# One nanobody, one TipAS domain: a walk through the edits

The target is the TipAS antibiotic-recognition domain-containing protein from *Clostridium*, possibly one domain of a longer chain.

Target sequence: MCPLLYTNTNNKEKWGDINQETSEIFKGFAELRNSDPGSEEVQELVRRWQKYITDNFYTCTNEILSGLGLMYVEDERFKENLDKNGEGTAKLMAEAIKIYCSK

Starting nanobody, numbered straight along the chain as shown: QVQLVESGGGLVQAGGSLRLSCAASGYTSSIDAMGWFRQAPGKEREGVAAMSTVEPRILYADSVKGRFTISRDKGKNTVYLQMDSLKPEDTATYYCAAASVGWGGDDLWQWGQGTQVTVSS

Folding the sequences together gives this model.
């Protein structure tokens, strides 16, 4: 069986969880939006986000991730969407990603 | 945000074929994945097939593997679902979906209006 395959009836967790991990990650960024972007808690959220993108969309190198962090605050539509999770979420993500990718 | 419009649904006999199409418009340059989900009455929406727009990465539900093929026309922002060897259990509303890593939270996947596929025995 291909490792990228999901069932549509009895593996609800895999298909239902395609959004659950992102919901948890973005709630985390929002809850910590006024915290130190370099903290272990915030940096772990960046690692989880990079892994989620790599697992579900494309290989997300640190170079690509750095570009995404800039996009999140430079493009108002992305910034507004991310800030629906809580005002300042996009800014925290951009700052945290910058730190993450500089290591 | 994007707008997604599905077409190609209909009534077909078991063993038959249908091809669904989905045209994306709006802010389509941000799309990182497109796919198809389905929902039968009284059931939760479930994944059918999805593909990355960046890498050759395709996912299928086990129940449709070998029968359904997802494909994409990059120049037209259109995704297709070729459905062969249809079974009555494939009866559902089929939704086109698109995702962007910049849409985050509950809006990561965005959905079209759906198209009905009915497979008679």
């Amino acid at each position: 069986m291909c490792p990228l395959l999901y069932t549509n009836t009895n593996n609800k967790e895999k298909w239902g969880d395609i959004n659950q991990e992102t919901s948890e990650i973005f709630k985390g960024f929002a809850e910590l939006r006024n915290s130190d972007p370099g903290s272990e808690e915030v940096q772990e959220l960046v690692r989880r986000w990079q892994k989620y993108i790599t697992d579900n969309f494309y290989t997300c190198t640190n170079e690509i991730l750095s570009g995404l962090g800039l996009m999140y605050v430079e493009d108002e539509r992305f910034k507004e969407n991310l800030d629906k999770n809580g005002e300042g979420t996009a800014k925290l993500m951009a700052e945290a990603i910058k730190i993450y990718c500089s290591k | 945000q994007v707008q997604l419009v599905e077409s190609g649904g209909g009534l077909v006999q078991a063993g038959g074929s249908l091809r669904l199409s989905c045209a994306a418009s709006g802010y389509t340059s941000s799309i990182d994945a497109m796919g198809w989900f389905r929902q039968a009455p009284g059931k939760e929406r479930e994944g059918v097939a999805a593909m990355s727009t960046v890498e050759p990465r395709i996912l299928y539900a086990d129940s449709v593997k070998g029968r359904f093929t997802i494909s994409r026309d990059k120049g037209k922002n259109t995704v297709y679902l070729q459905m062969d060897s249809l079974k009555p259990e494939d009866t559902a509303t089929y939704y086109c979906a698109a995702a962007s890593v910049g849409w985050g939270g509950d809006d990561l996947w965005q959905w079209g209006q759906g198209t009905q596929v009915t497979v008679s025995s």

Every structure here, and every rise or fall in binding, is the output of computer prediction; nothing has been measured at the bench.

## 1. L59R

We begin in CDR2 with L59R, and computed binding stays level with the starting design, which is our first incumbent. In the incumbent, the binder's L59 rests against L4 and Y6 in the target's N-terminal loop. In the mutant, R59 leaves them, lies against W15 on a target helix and hydrogen-bonds to N56. A50 and S52 of the binder also pick up contacts, with W15 and F57. My inference is that new polar contacts roughly pay for the lost greasy ones. The incumbent stays.

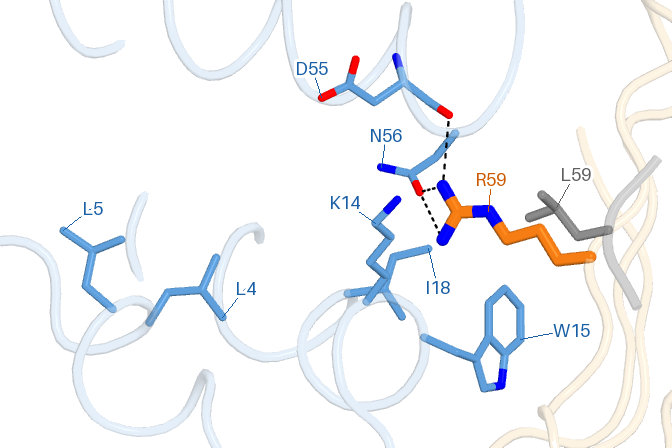
Close-up of L59R, with the old side chain gray, the new one orange and target residues including L4, L5, W15 and N56 blue. Only one of the repeated predictions is pictured each time, with dashes for its possible hydrogen bonds; a bond that most other predictions lack is treated as absent in the text.

## 2. W103L

Now CDR3, and W103L: computed binding hardly moves. The binder's W103 sits over F78 on a target helix. L103 still covers F78, reaches N81 as well, and its backbone hydrogen-bonds to N81. Elsewhere, the binder's L59 lets go of the target's L4. Leucine is smaller and has no ring, but it is still hydrophobic, and that may be enough beside F78. With no gain to bank, the incumbent remains the starting design.

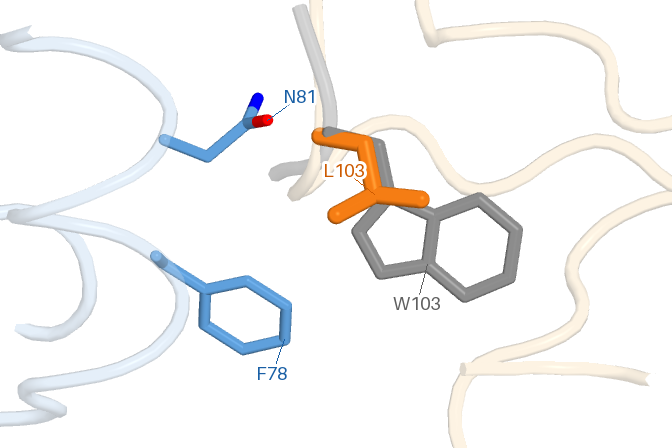
Close-up of W103L, with target residues F78 and N81.

## 3. E55V

Back in CDR2, the edit is E55V, and computed binding drops sharply. In the incumbent, the binder's E55 lies against Y58 and T59, in a target loop just past a helix, and its side chain hydrogen-bonds to the backbone of T59. For V55, the model offers no placement we can trust, so there are no new contacts to read. One plain inference: valine's side chain cannot make a hydrogen bond, so the link to T59 has no replacement. The mutant is set aside.

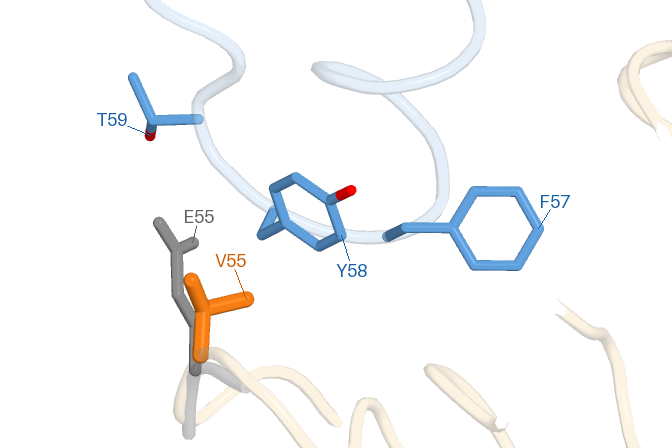
Close-up of E55V, with the mutant laid onto the earlier design's pose and target residues F57, Y58 and T59 shown.

## 4. L59Y

We return to position 59, this time with L59Y, and the mutant outperforms the incumbent in silico. The binder's L59 touches L4 and Y6 of the target; Y59 instead settles on L5, in the same N-terminal loop. The whole predicted pose shifts too, so this one contact can't be given the credit. On paper it is a swap of one small hydrophobic patch for another, and the contacts don't really explain the gain. L59Y is carried forward and becomes part of the new incumbent.

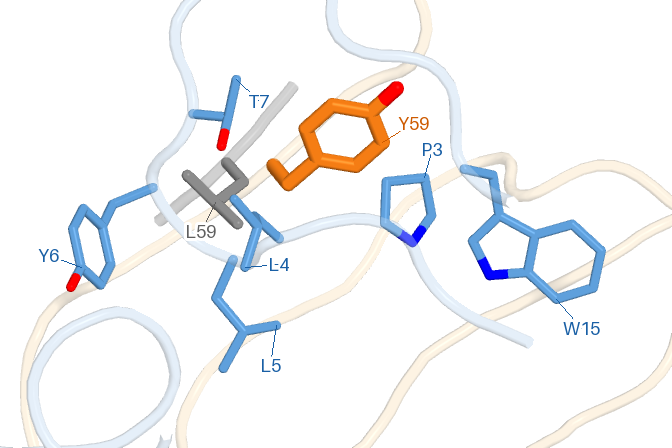
Close-up of L59Y, with target residues L4, L5, Y6 and W15 among those drawn.

## 5. G102L

Next, in CDR3, G102L: up goes computed binding again. The binder's G102 has no side chain to offer and only grazes Y72, F78 and L82 on the target's helices. L102 lies firmly against M71, Y72 and F78. There is a cost nearby, since the binder's Y27 loses its hydrogen bond to D75 and S30 loses its contact with F78. The likely reason for the net gain is simple: a hydrophobic side chain now covers a hydrophobic patch that glycine left mostly bare. The incumbent now carries both L59Y and G102L.

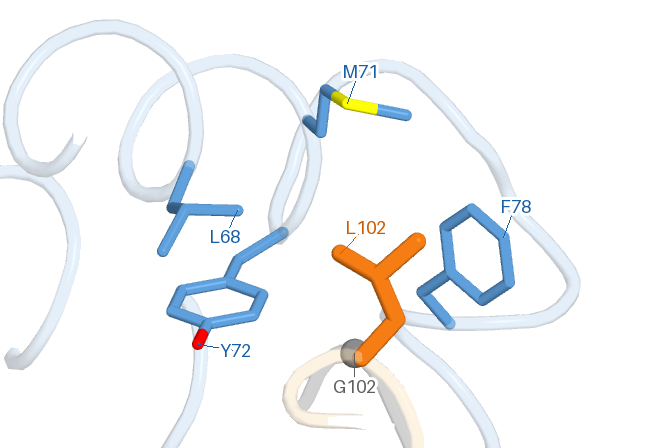
Close-up of G102L, with target residues L68, M71, Y72 and F78.

## 6. Y59W

Position 59 once more, now Y59W, and the prediction calls it even. The incumbent's Y59 sits on the target's L5. W59 moves along the same loop to C2 and P3, and the binder's E55 gains a hydrogen bond to T59. One bulky aromatic replaces another and finds different neighbors, with no clear advantage in the model. This end of the target seems tolerant, at least of a change of ring. The incumbent is unchanged.

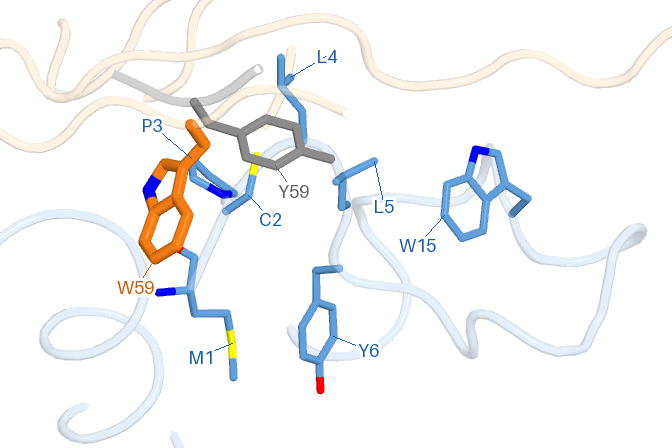
Close-up of Y59W, with target residues C2, P3, L4 and L5 among those drawn.

## 7. G104S

In CDR3, two residues along from L102, we have G104S. This mutant underperforms in silico. The binder's G104 makes only faint contact with F26, N81 and L82, all on target helices. S104 does gain a proper contact with N81 and L82, yet two other links vanish: the backbone hydrogen bond from the binder's W103 to N81, and the salt bridge between the binder's D107 and the target's K84. Losing that pairing of opposite charges may well outweigh what serine adds. The incumbent keeps its glycine.

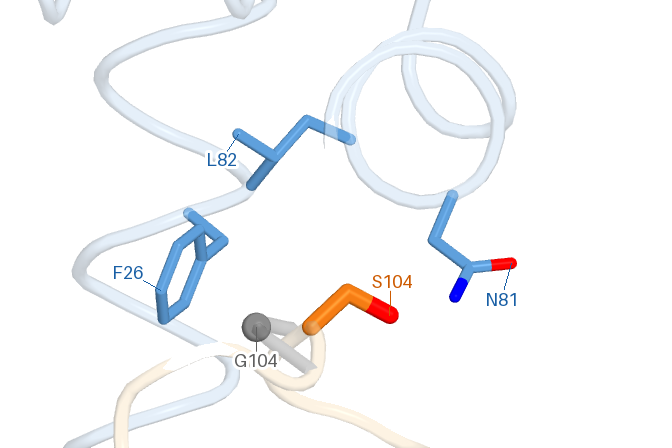
Close-up of G104S, with target residues F26, N81 and L82.

## 8. V54D

V54D takes us to CDR2 again, and computed binding goes down. The binder's V54 rests against the target's Y58; D54 holds no steady contact with the target at all. The damage spreads: Y27 loses a hydrogen bond to R77, D32 comes away from Y58, and S52 no longer hydrogen-bonds to the backbone of F57. A charged side chain is probably a poor stand-in for a hydrophobic one against an aromatic ring. The edit is dropped.

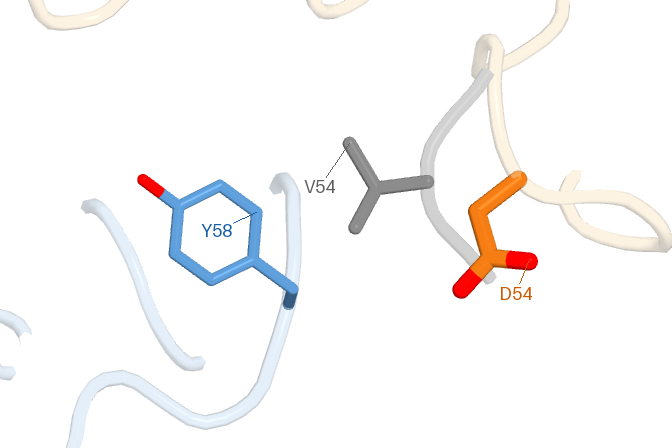
Close-up of V54D, with target residue Y58.

## 9. R57L

Still in CDR2, R57L also loses ground in the model. The incumbent's R57 does two jobs: its side chain hydrogen-bonds to the backbone of T54, on a target helix, and it lies along Y58. L57 only skims T54, F57 and Y58, and the binder's W109 loses its contact with L4 as well. Leucine's side chain has no hydrogen-bonding group, which likely accounts for at least part of the fall. The arginine stays.

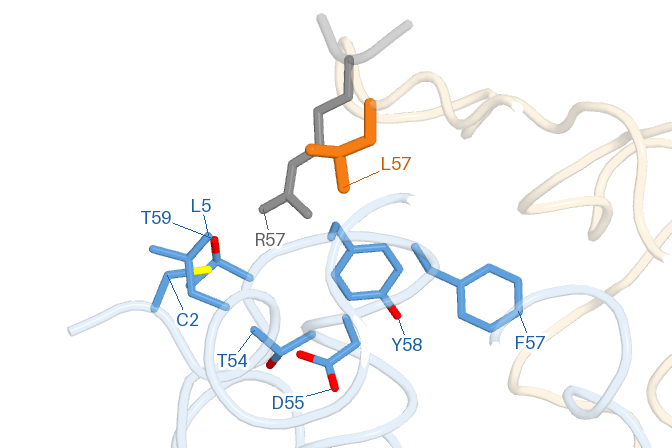
Close-up of R57L, with target residues T54, F57, Y58 and T59 among those drawn.

## 10. Y59S

Here is Y59S, which strips the ring from position 59, and computed binding stays about where it was. The incumbent's Y59 contacts the target's L5; S59, small and polar, contacts C2 and L5. That tempers any story we might tell about L59Y. If serine does as well as tyrosine here, the aromatic ring itself is probably not what matters. The incumbent keeps Y59, since nothing has improved on it.

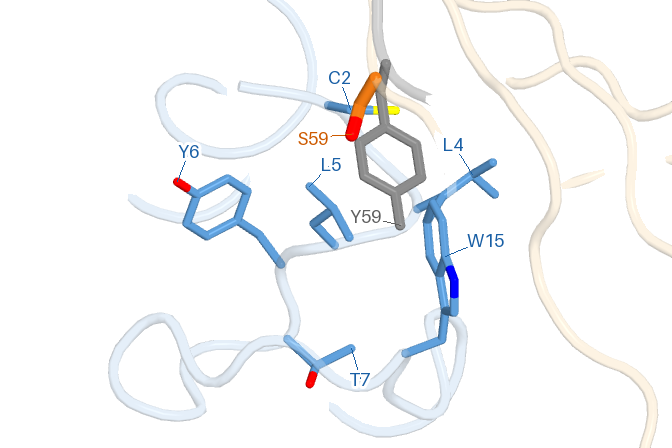
Close-up of Y59S, with target residues C2, L4, L5 and Y6 among those drawn.

## 11. E55M

At position 55 we now try E55M, and predicted binding falls a long way. This time the mutant has a readable pose. M55 still lies against the target's Y58, just as E55 does, but the side-chain hydrogen bond to the backbone of T59 is gone. The binder's R57 also comes off Y58. So contact with Y58 is not enough by itself; as with E55V, the missing hydrogen bond is the likeliest culprit. The glutamate stays in the incumbent.

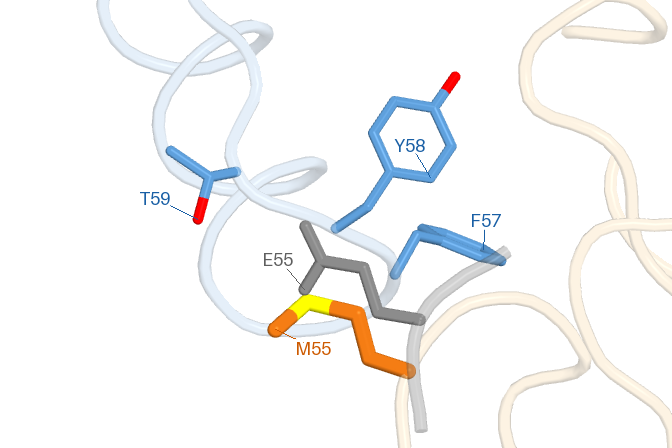
Close-up of E55M, with target residues F57, Y58 and T59.

## 12. A99I

A99I sits at the start of the CDR3 contacts, and it costs a great deal of computed binding. Oddly, the contact list looks healthy: both A99 and I99 touch the target's F57, and the binder's R57 even gains F57 as a neighbor. The one listed loss is L108's contact with Y52. Those changes don't account for so large a fall. Isoleucine is much bulkier than alanine, so crowding is a reasonable guess, but only a guess. The incumbent keeps its alanine.

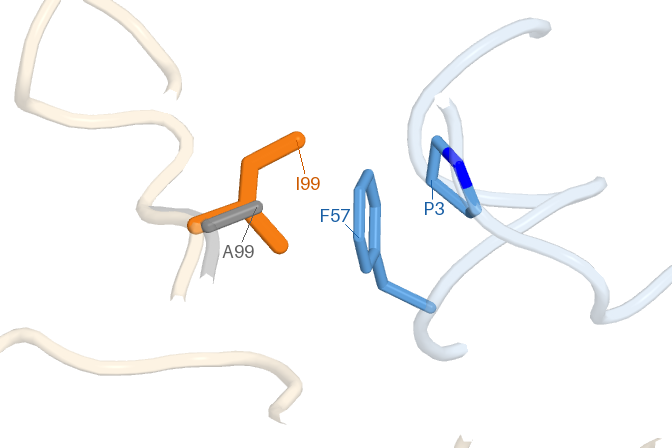
Close-up of A99I, with target residues P3 and F57.

## 13. I58V

With I58V, in CDR2, the model sees no real difference. The binder's I58 has no steady contact with the target, and V58 merely brushes T7 and T9. Around it, one hydrogen bond appears, from R57 to T59, and another disappears, from Y27 to R77. The edit trims one hydrophobic side chain to a slightly smaller one at a spot that hardly meets the target, so a flat result is no surprise. The incumbent stands.

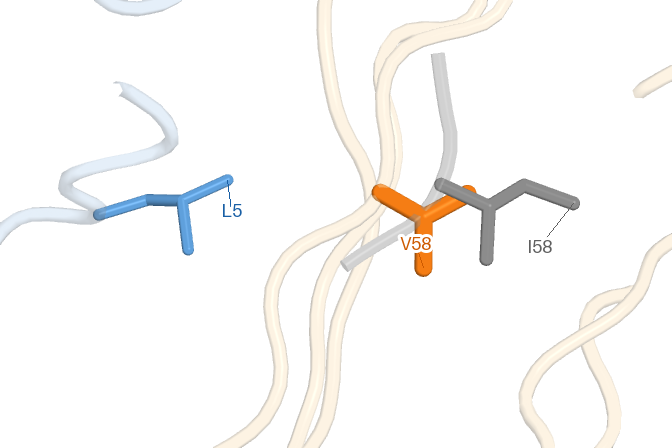
Close-up of I58V, with target residue L5.

## 14. G104P

Position 104 returns as G104P, and this mutant beats the incumbent in silico. Where the binder's G104 has only faint contacts, P104 nestles among F26, W49, Y72 and L82 on the target's helices. The neighboring W103 picks up R77 and N81, though its backbone hydrogen bond to N81 goes, and L102 loses Y72. G104S lost that same hydrogen bond, so its absence alone need not be harmful. Proline's nonpolar ring probably suits this greasy pocket better than serine's polar group. G104P joins L59Y and G102L in the incumbent.

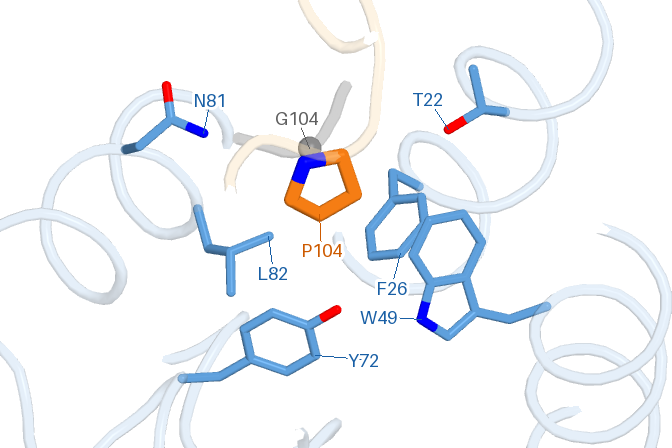
Close-up of G104P, with target residues F26, W49, Y72 and L82 among those drawn.

## 15. W103F

W103F, tried beside the new proline, leaves computed binding roughly unchanged. The binder's W103 covers R77, F78 and N81 on the target, and F103 covers the same three. P104 adds a backbone hydrogen bond to N81, with no visible payoff. A smaller aromatic seems to do the same hydrophobic work, in keeping with the level result for W103L. The incumbent retains its tryptophan.

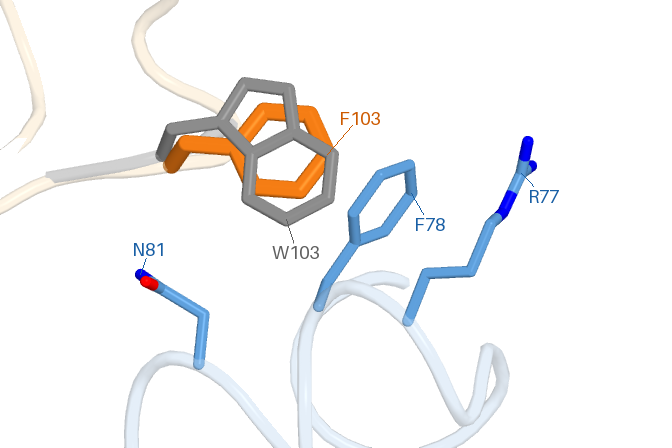
Close-up of W103F, with target residues R77, F78 and N81.

## 16. A50V

In CDR2, A50V brings no meaningful change in computed binding. The binder's A50 touches the target's L4; V50 touches L5 instead, and Y59 gains Y6. One small hydrophobic side chain gives way to a slightly larger one, and the contacts slide along the same N-terminal loop, much as they do when position 59 changes. The incumbent is not replaced.

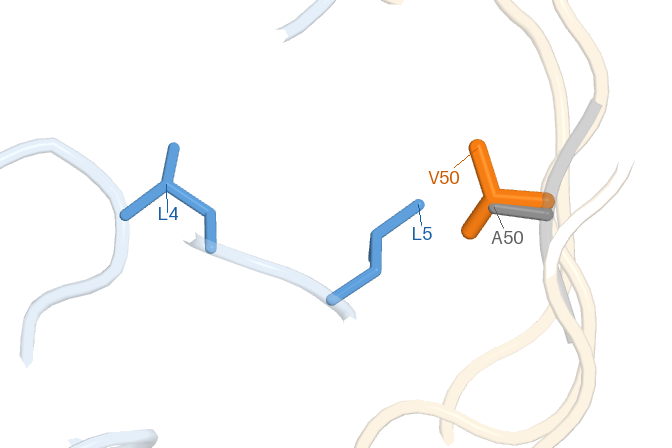
Close-up of A50V, with target residues L4 and L5.

## The design we end with

The best design overall is the starting nanobody plus L59Y, G102L and G104P, and its computed binding is far above where we began.

Final nanobody: QVQLVESGGGLVQAGGSLRLSCAASGYTSSIDAMGWFRQAPGKEREGVAAMSTVEPRIYYADSVKGRFTISRDKGKNTVYLQMDSLKPEDTATYYCAAASVLWPGDDLWQWGQGTQVTVSS

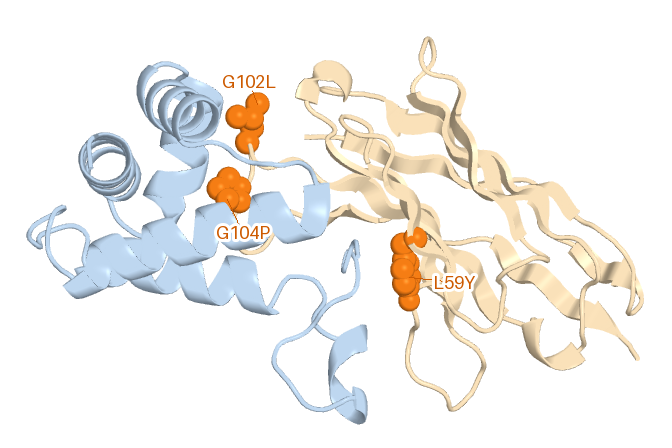
The whole final complex, with the target in pale blue, the binder in pale orange and the side chains that differ from the start as orange spheres.

## What this target wants from a binder

The predictions favor a CDR3 that brings hydrophobic side chains to the target's helices. In the final model, V101 sits among W49, I53, F57 and L68, P104 among F26, W49, Y72 and L82, and L108 against T22, W49, Y52 and F57. V101 and L108 were never varied, so their importance is read from contacts alone. At 102, leucine is favored over glycine. At 104, proline is favored over glycine, and serine is disfavored. Position 103 needs something hydrophobic, but leucine and phenylalanine do about as well as tryptophan.

CDR2 has a different job: holding the stretch from T54 to T59. Keep a glutamate at 55, because both hydrophobic replacements lose heavily in the model. Keep the arginine at 57, where leucine gives up a hydrogen bond, and a hydrophobic residue at 54, where aspartate does poorly. At 99, stay small: isoleucine is strongly disfavored, for reasons the contacts don't settle.

The N-terminal loop, around C2 to Y6, is forgiving. Tyrosine at 59 is predicted to beat leucine, yet tryptophan and serine match tyrosine, so no single chemistry explains that gain. Positions 50 and 58 accept valine without much effect.

Finally, the acidic D107 pairs with the target's K84. It was never edited itself, but the pairing disappears in the weaker G104S model, so the cautious choice is to preserve it.